# A nanobody against the S4 domain protein from Eubacteriales

Target, the S4 domain protein: MKEVKRVFIDTDFIKLDNLLKLGGIVQTGGQAKVMIQNGEVTLNGYTCEMRNKKIKNGDKVETPNHIIEVYYK

Starting nanobody, numbered sequentially along the chain: QVKLEESGGGLVQAGGSLRLSCAASERLSSRSYMAWFRQAPGAEREFVAVITLSDGSTYYADSVKGRFTISRDNAKVTVYLQMNNLKREDTAVYFCAVLQRELPTDSAKDYDYWGQGTQVTVSS

Modelled complex:
């Protein structure tokens, strides 16, 4: 079972690699890069291999162990 | 290590109000977040609310939105949880938590420091 968590961002978007690092999914930007470029991350149900993809309020990002719901006030 | 001390818990009738306090043992950086979680018997810790110490932005669990307010004292290292219109389902041990250097989340596993908890009991 994957852990589902809400990550609260303080800007109207965050880059995918920063979301994975700052959201506690990976420890480093390099780990985020590898996970993304290996096709292990989906955005709203579709594989995303773009580490600089802008993630915004309401987006769902899925990784091997997490489903992340992004929330911006 | 940062030490957290909760207070203000107690027994209250449904529909009533309580205000919880959490004092940190030292000043936290502006990139820190302070949160409340709660745990009912036999359940996992459940996110209640979080406040961003830099700008005071707040986020709430859906179950408490509109009834609970998280706030901070700018002159002290203290965070508050004002709980209004309390329901029996709000009965739990309430924990204060701190997260440093990451984005705030509703997952207890992400938080670095925890208080010992304060009991809130809502009677019918």
């Amino acid at each position: 079972m994957k852990e589902v968590k809400r990550v609260f961002i303080d800007t109207d978007f965050i880059k995918l690699d920063n979301l994975l690092k700052l959201g506690g999914i990976v420890q480093t930007g390099g780990q985020a890069k590898v996970m993304i470029q290996n096709g292990e991350v989906t955005l709203n149900g579709y594989t995303c291999e773009m580490r600089n993809k802008k993630i915004k309020n309401g987006d769902k990002v899925e990784t091997p162990n997490h489903i992340i719901e992004v929330y911006y006030k | 290590q940062v030490k957290l001390e909760e207070s203000g818990g107690g027994l209250v009738q449904a529909g009533g109000s309580l205000r919880l306090s959490c004092a940190a043992s030292e000043r936290l950086s502006s990139r820190s977040y302070m949160a409340w979680f709660r745990q009912a018997p036999g359940a996992e810790r459940e996110f209640v609310a979080v406040i961003t110490l830099s700008d005071g932005s707040t986020y709430y669990a859906d179950s408490v939105k509109g009834r609970f307010t998280i706030s901070r004292d700018n002159a002290k290292v203290t965070v508050y949880l004002q709980m209004n219109n309390l329901k029996r389902e709000d009965t739990a041990v309430y924990f204060c938590a701190v997260l440093q250097r990451e984005l705030p989340t509703d997952s207890a596993k992400d938080y670095d420091y925890w208080g010992q908890g304060t009991q809130v009991t809502v009677s019918s």

All structures and effects on binding reported here come from computation, not experiment.

## CDR2 and CDR3 at the target's strand and helix

Q: The starting nanobody's Tyr59, in CDR2, touches target Phe8, Tyr71 and Lys73 and hydrogen-bonds to the Ile9 backbone. Its Asp106, in CDR3, contacts target Lys5, Arg6 and Phe8 and hydrogen-bonds to the Arg6 backbone. What does Y59L+D106T do?

A: The mutant scores far below the start, which remains the current lead. It cannot be placed reliably on the target. Leucine lacks tyrosine's ring and hydroxyl, a plausible cost, though either mutation could be responsible.

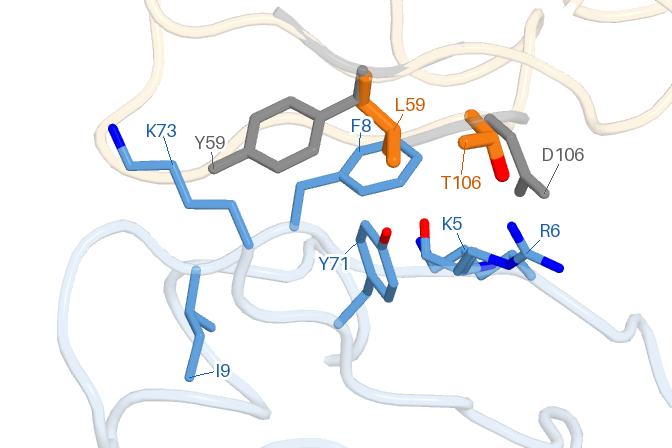
Y59L+D106T laid onto the earlier pose near Arg6, Phe8 and Tyr71, with old side chains gray, new ones orange and target residues blue. The close-ups each come from a single predicted structure, whose polar contacts are dashed; a bond that most other predictions lack is treated as absent in the text.

Q: In CDR3, Glu102 rests against the target's helical Leu22, while Leu103 touches Val7 and Leu22 and shares a backbone hydrogen bond with Leu22. How does E102M+L103I fare?

A: It is a better predicted binder and becomes the current lead. Met102 reaches across target Leu22, Gly23 and Gly24, and Ile103 keeps leucine's contacts. A flexible, nonpolar side chain probably suits this patch better than a carboxylate. The gain comes even though binder Thr105 loses target Val7 and binder Asp55 approaches the like-charged target Asp10.

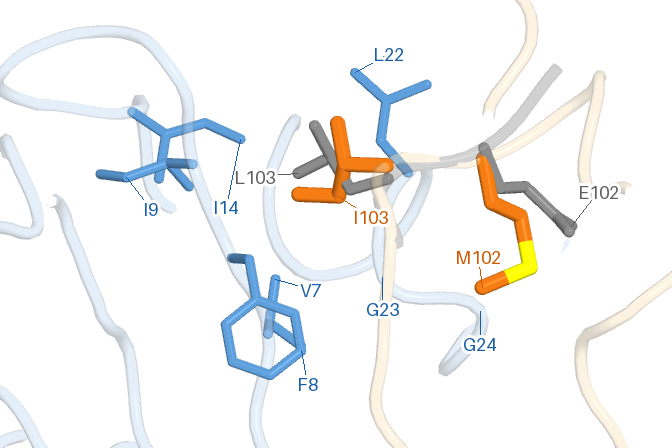
E102M+L103I beside target Val7, Leu22, Gly23 and Gly24.

Q: Binder Val50 in CDR2 and Pro104 in CDR3 both lean on target Phe8, and Pro104 also forms a backbone hydrogen bond with it. What happens with V50L+P104W?

A: The pair is predicted to weaken binding greatly, and no dependable pose emerges. Both side chains grow, which may crowd Phe8, and losing proline's rigidity could loosen the loop.

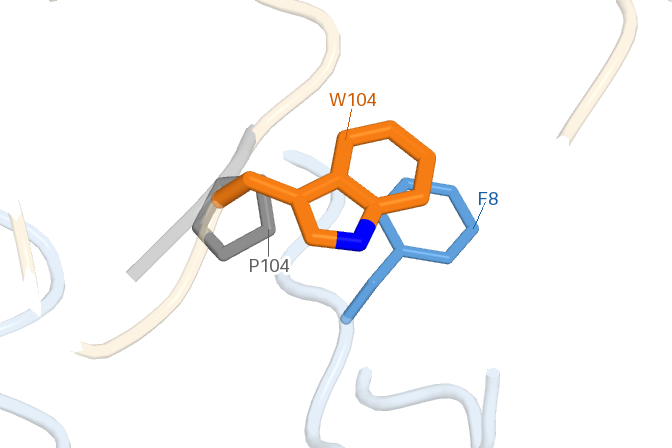
P104W next to target Phe8.

## The CDR3 loop

Q: The current lead's Ile103 contacts target Val7 and Leu22, and its Thr105 touches Lys5. What is the effect of I103L+T105L?

A: This mutant falls far below the current lead in score, with its position on the target uncertain. The starting design was well seated with Leu103, so suspicion falls on Leu105, which is larger than threonine and has no hydroxyl.

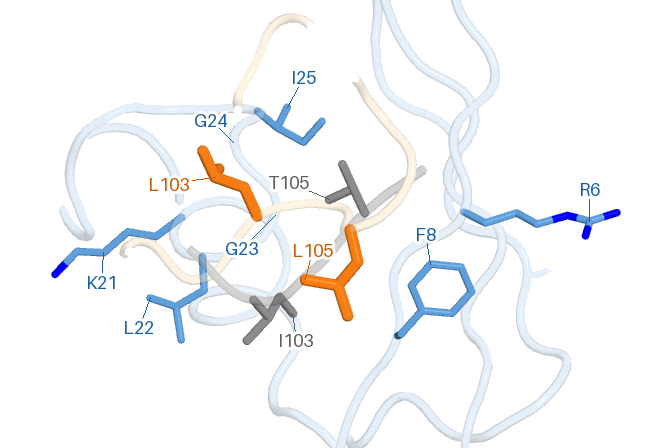
I103L+T105L overlaid on the earlier pose near target Arg6, Phe8 and Leu22.

Q: Binder Arg101 only grazes target Leu22, whereas Asp110, also in CDR3, forms a salt bridge with target Lys5. Where does R101L+D110Y land?

A: It is a much poorer predicted binder, without a trustworthy model of the complex. Tyrosine cannot supply the negative charge that pairs with Lys5, which seems likelier to matter than arginine's faint contact.

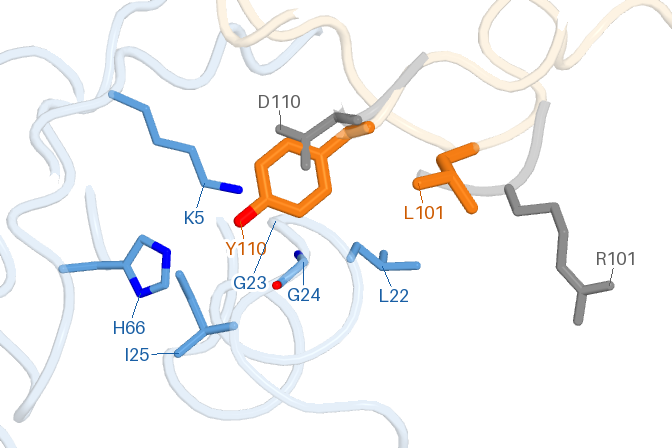
R101L+D110Y superposed on the earlier pose near target Lys5 and Leu22.

Q: What if P104F+T105W replaces the binder's proline against target Phe8 and its threonine against Lys5?

A: Binding is predicted to diminish sharply, and the nanobody finds no clear seat. Two adjacent aromatic side chains may distort a stretch whose backbone must lie close to the target's strand.

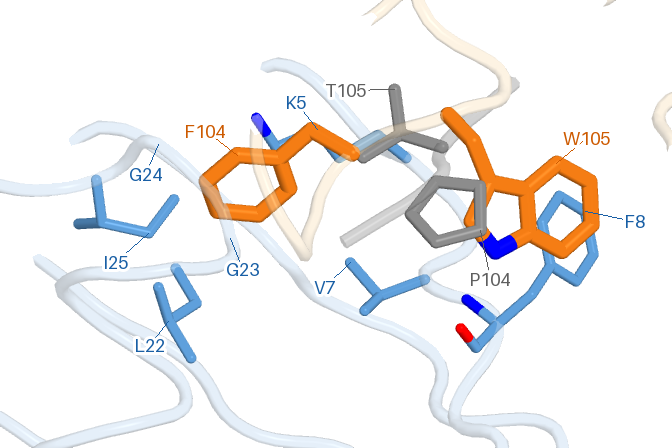
P104F+T105W laid onto the earlier pose near target Lys5, Val7 and Phe8.

Q: R101Q+P104V alters the binder arginine that brushes target Leu22 and the proline that meets Phe8. How does it compare?

A: It scores far below the current lead and yields no reliable pose. Valine is close to proline in size, so bulk is an unlikely explanation. Proline's hold on the backbone may matter, although Gln101 could contribute.

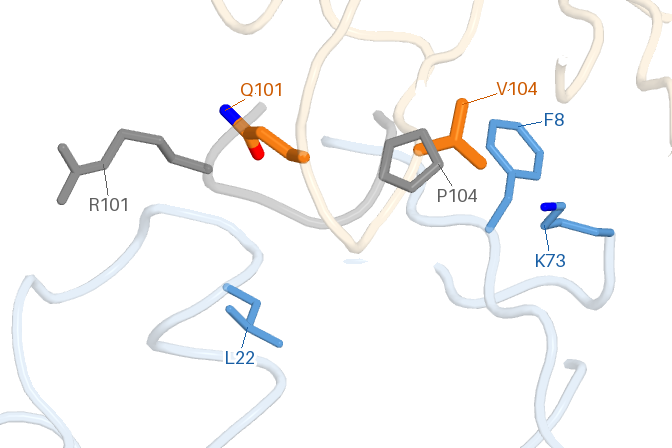
R101Q+P104V with target Phe8 and Leu22.

Q: Binder Ile103 lies against target Val7 and Leu22, while Asp106 touches Arg6 and Phe8 and hydrogen-bonds to the Arg6 backbone. What follows from I103V+D106E?

A: A far poorer predicted binder results, and its placement is unresolved. Valine may underfill the nonpolar site, or glutamate's extra carbon may carry its carboxylate past the Arg6 backbone.

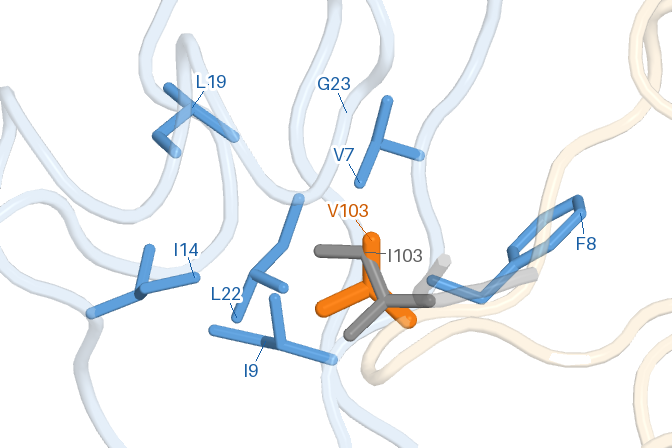
I103V overlaid on the earlier pose near target Val7, Ile9 and Leu22.

## Around target Phe8 and Asp10

Q: In the current lead, Tyr59 contacts target Phe8 and Lys73 and hydrogen-bonds to the Ile9 backbone, while Pro104 also meets Phe8. What does Y59Q+P104Y do?

A: These mutations are predicted to weaken binding severely, leaving no convincing pose. Glutamine can form hydrogen bonds but offers Phe8 no ring, and the loop again loses its proline.

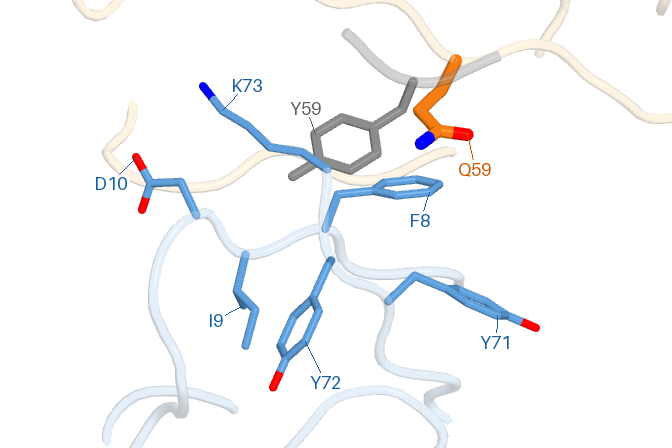
Y59Q near target Phe8, Ile9, Tyr71 and Lys73.

Q: How about Y59I+P104Y, which changes the same two binder neighbors of target Phe8 but makes position 59 nonpolar?

A: This too scores far below the current lead, with no settled binding mode. Because both mutants carry Tyr104, they say little about glutamine versus isoleucine at 59.

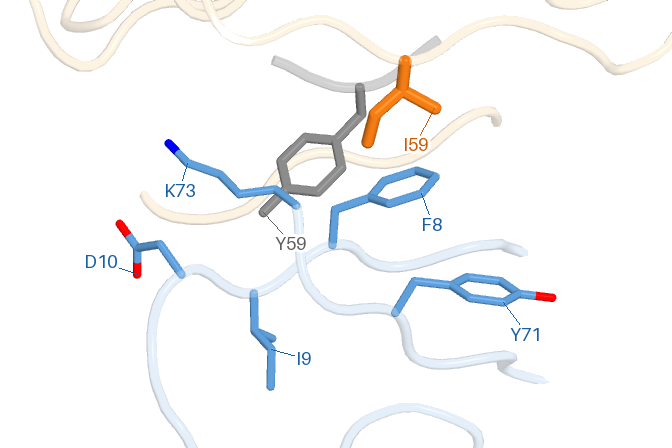
Y59I near target Phe8, Ile9, Tyr71 and Lys73.

Q: Binder Thr52, in CDR2, has no lasting contact with the target, while Asp106 sits against Arg6 and Phe8. What comes of T52L+D106N?

A: Predicted binding is essentially unchanged, so the current lead is kept. Asn106 preserves aspartate's contacts and hydrogen bonds, suggesting that shape matters more than charge here. Leu52 reaches target Asp10, Ile103 adds Ile14 and Gly23, and Thr105 regains Val7, yet these extra contacts bring no net benefit.

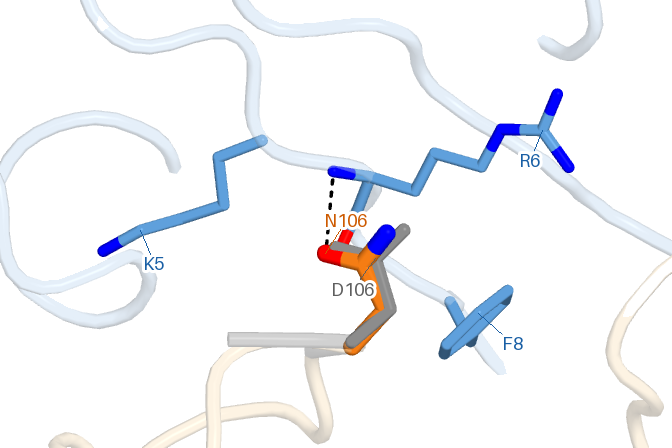
D106N alongside target Lys5, Arg6 and Phe8.

## Along the target's strand, from Glu3 to Ile9

Q: In CDR3, Lys109 makes only glancing contact with target Glu3, and Asp110 pairs with Lys5. What is the result of K109N+D110W?

A: The mutant is a far poorer predicted binder that cannot be positioned with confidence. It removes two charges complementary to the target's, and losing the Lys5 salt bridge is probably the greater cost.

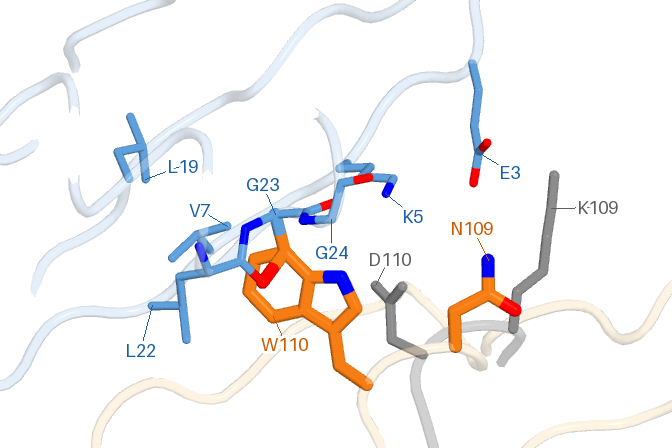
K109N+D110W near target Glu3 and Lys5.

Q: Y59G+T105N changes the binder tyrosine touching target Phe8, Ile9 and Lys73, and the threonine touching Lys5. How does it score?

A: It comes in far below the current lead, again without a credible pose. Glycine removes everything the tyrosine side chain supplied, which could suffice, so the effect of Asn105 stays unknown.

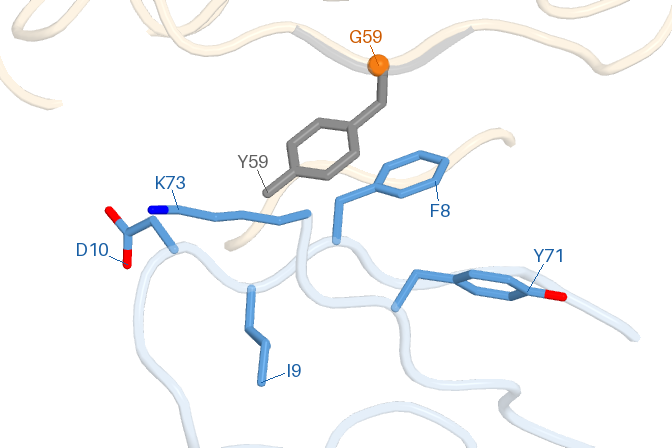
Y59G superposed on the earlier pose near target Phe8, Ile9 and Lys73.

Q: Binder Met102 covers target Leu22, Gly23 and Gly24, and Asp106 hydrogen-bonds to the Arg6 backbone. What does M102G+D106T change?

A: It is predicted to diminish binding greatly. Gly102 hardly reaches Leu22, and binder Tyr59 loses its hydrogen bond to Ile9. Thr106 retains aspartate's contacts, so the missing methionine is the likelier cause. New contacts from Ile103 to target Gly23 and Thr105 to Val7 do not compensate, nor does separating binder Asp55 from target Asp10.

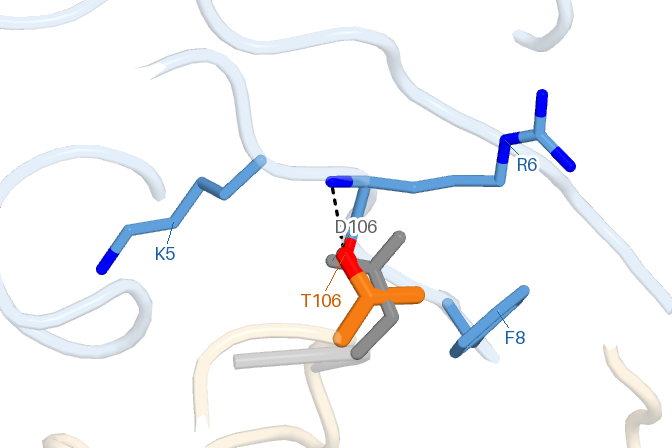
D106T alongside target Lys5, Arg6 and Phe8.

## Between target Leu22 and Lys73

Q: Binder Arg101 skims target Leu22, and Ile103 contacts Val7 and Leu22. What is the effect of R101L+I103L?

A: The mutant scores above the current lead and takes its place. Leu103 keeps the backbone hydrogen bond to Leu22 and adds target Ile9, Thr105 regains Val7, and binder Asp55 no longer sits near target Asp10. Leu101 still scarcely meets Leu22, so contacts do not explain any part it plays. Both mutations appeared in earlier, much poorer mutants, which points to their partners there, T105L and D110Y.

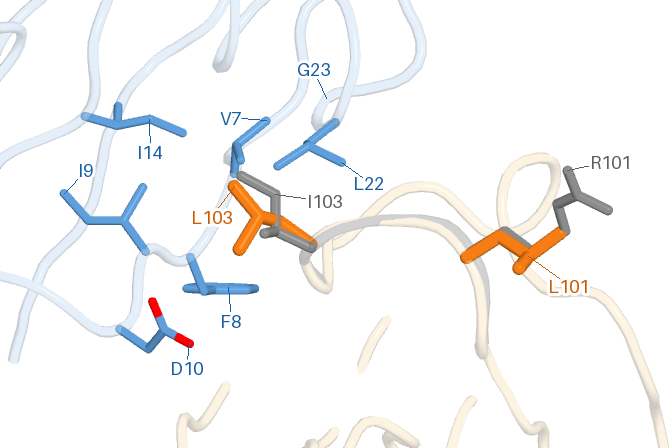
R101L+I103L near target Val7, Ile9 and Leu22.

Q: In the new current lead, Tyr59 touches target Phe8, Tyr71 and Lys73 and hydrogen-bonds to Ile9, while Asp110 bridges to Lys5. How does Y59F+D110N fare?

A: Though conservative, the mutations are predicted to weaken binding greatly. Phe59 keeps Phe8 and Lys73 but loses Tyr71 and the Ile9 hydrogen bond, and Asn110 trades the salt bridge for a hydrogen bond. Met102 also loses target Gly23, and Leu103 loses Ile9. The hydroxyl, the charge or both appear important.

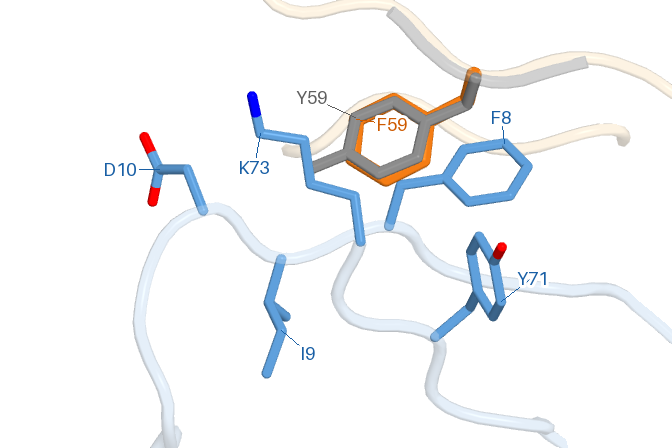
Y59F beside target Phe8, Ile9, Tyr71 and Lys73.

Q: Binder Tyr33, in CDR1, lightly touches target Asp10, and Pro104 lies against Phe8. What happens with Y33R+P104D?

A: The score drops far below the current lead's, and no reliable complex is modelled. Arginine might in principle pair with Asp10, but aspartate gives up proline's rigidity and puts a charge beside an aromatic ring.

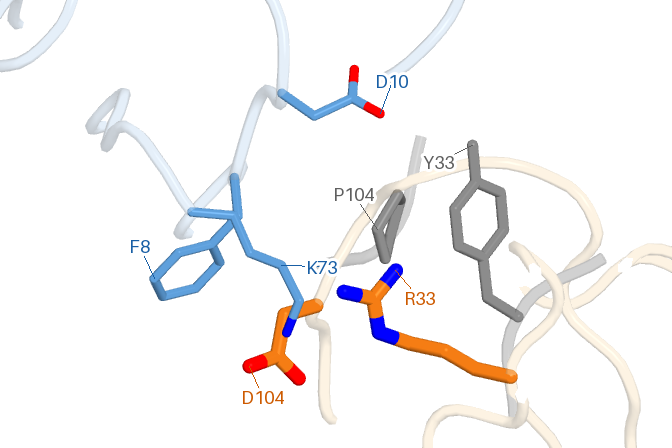
Y33R+P104D with target Phe8, Asp10 and Lys73.

Q: Binder Leu103 contacts target Val7, Ile9 and Leu22, while Asp106 touches Lys5, Arg6 and Phe8. What does L103F+D106S do?

A: It makes a much poorer predicted binder. Phe103 keeps leucine's contacts and adds target Ile14, while Ser106 keeps the Arg6 hydrogen bonds but loses Lys5 and Phe8. Serine may be too small, or the ring may fit awkwardly despite its extra contact.

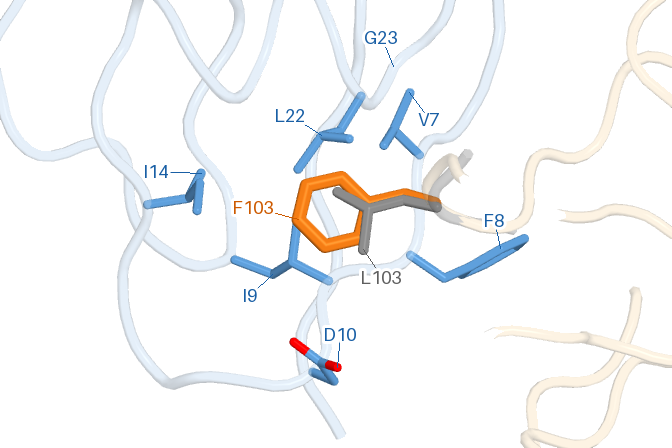
L103F among target Val7, Ile9, Ile14 and Leu22.

## What this target wants

The best design carries R101L+E102M, with position 103 back to leucine, and scores far above the start with a confidently predicted interface.

Final nanobody: QVKLEESGGGLVQAGGSLRLSCAASERLSSRSYMAWFRQAPGAEREFVAVITLSDGSTYYADSVKGRFTISRDNAKVTVYLQMNNLKREDTAVYFCAVLQLMLPTDSAKDYDYWGQGTQVTVSS

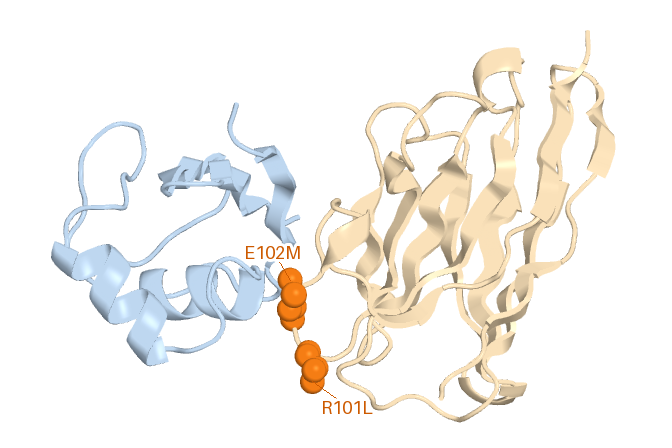
The final complex, with the target pale blue, the binder pale orange and side chains that differ from the start as orange spheres.

The predictions favor a CDR3 whose backbone hydrogen-bonds to target Arg6, Phe8 and Leu22. Nonpolar side chains suit its approach to the helix: Met102 over Leu22, Gly23 and Gly24, and leucine or isoleucine at 103 against Val7 and Leu22. Leu101 is retained, with no clear contact role.

Target Phe8 is surrounded by the binder's framework Phe47 and by Val50, Tyr59, Pro104 and Asp106. The predictions favor tyrosine at 59, with both ring and hydroxyl, proline at 104, a compact threonine at 105, and aspartate or asparagine at 106.

Polar contacts secure the ends of the final model. Binder Asp110 forms a salt bridge with target Lys5 and Lys109 forms one with Glu3, while Ser107 hydrogen-bonds to Glu3 and Ser57 to Lys73.

The predictions argue against replacing Tyr59 or Pro104, enlarging Thr105, stripping the side chain from 102 or neutralizing Asp110. Every mutant changed two positions at once, so these individual preferences remain inferences.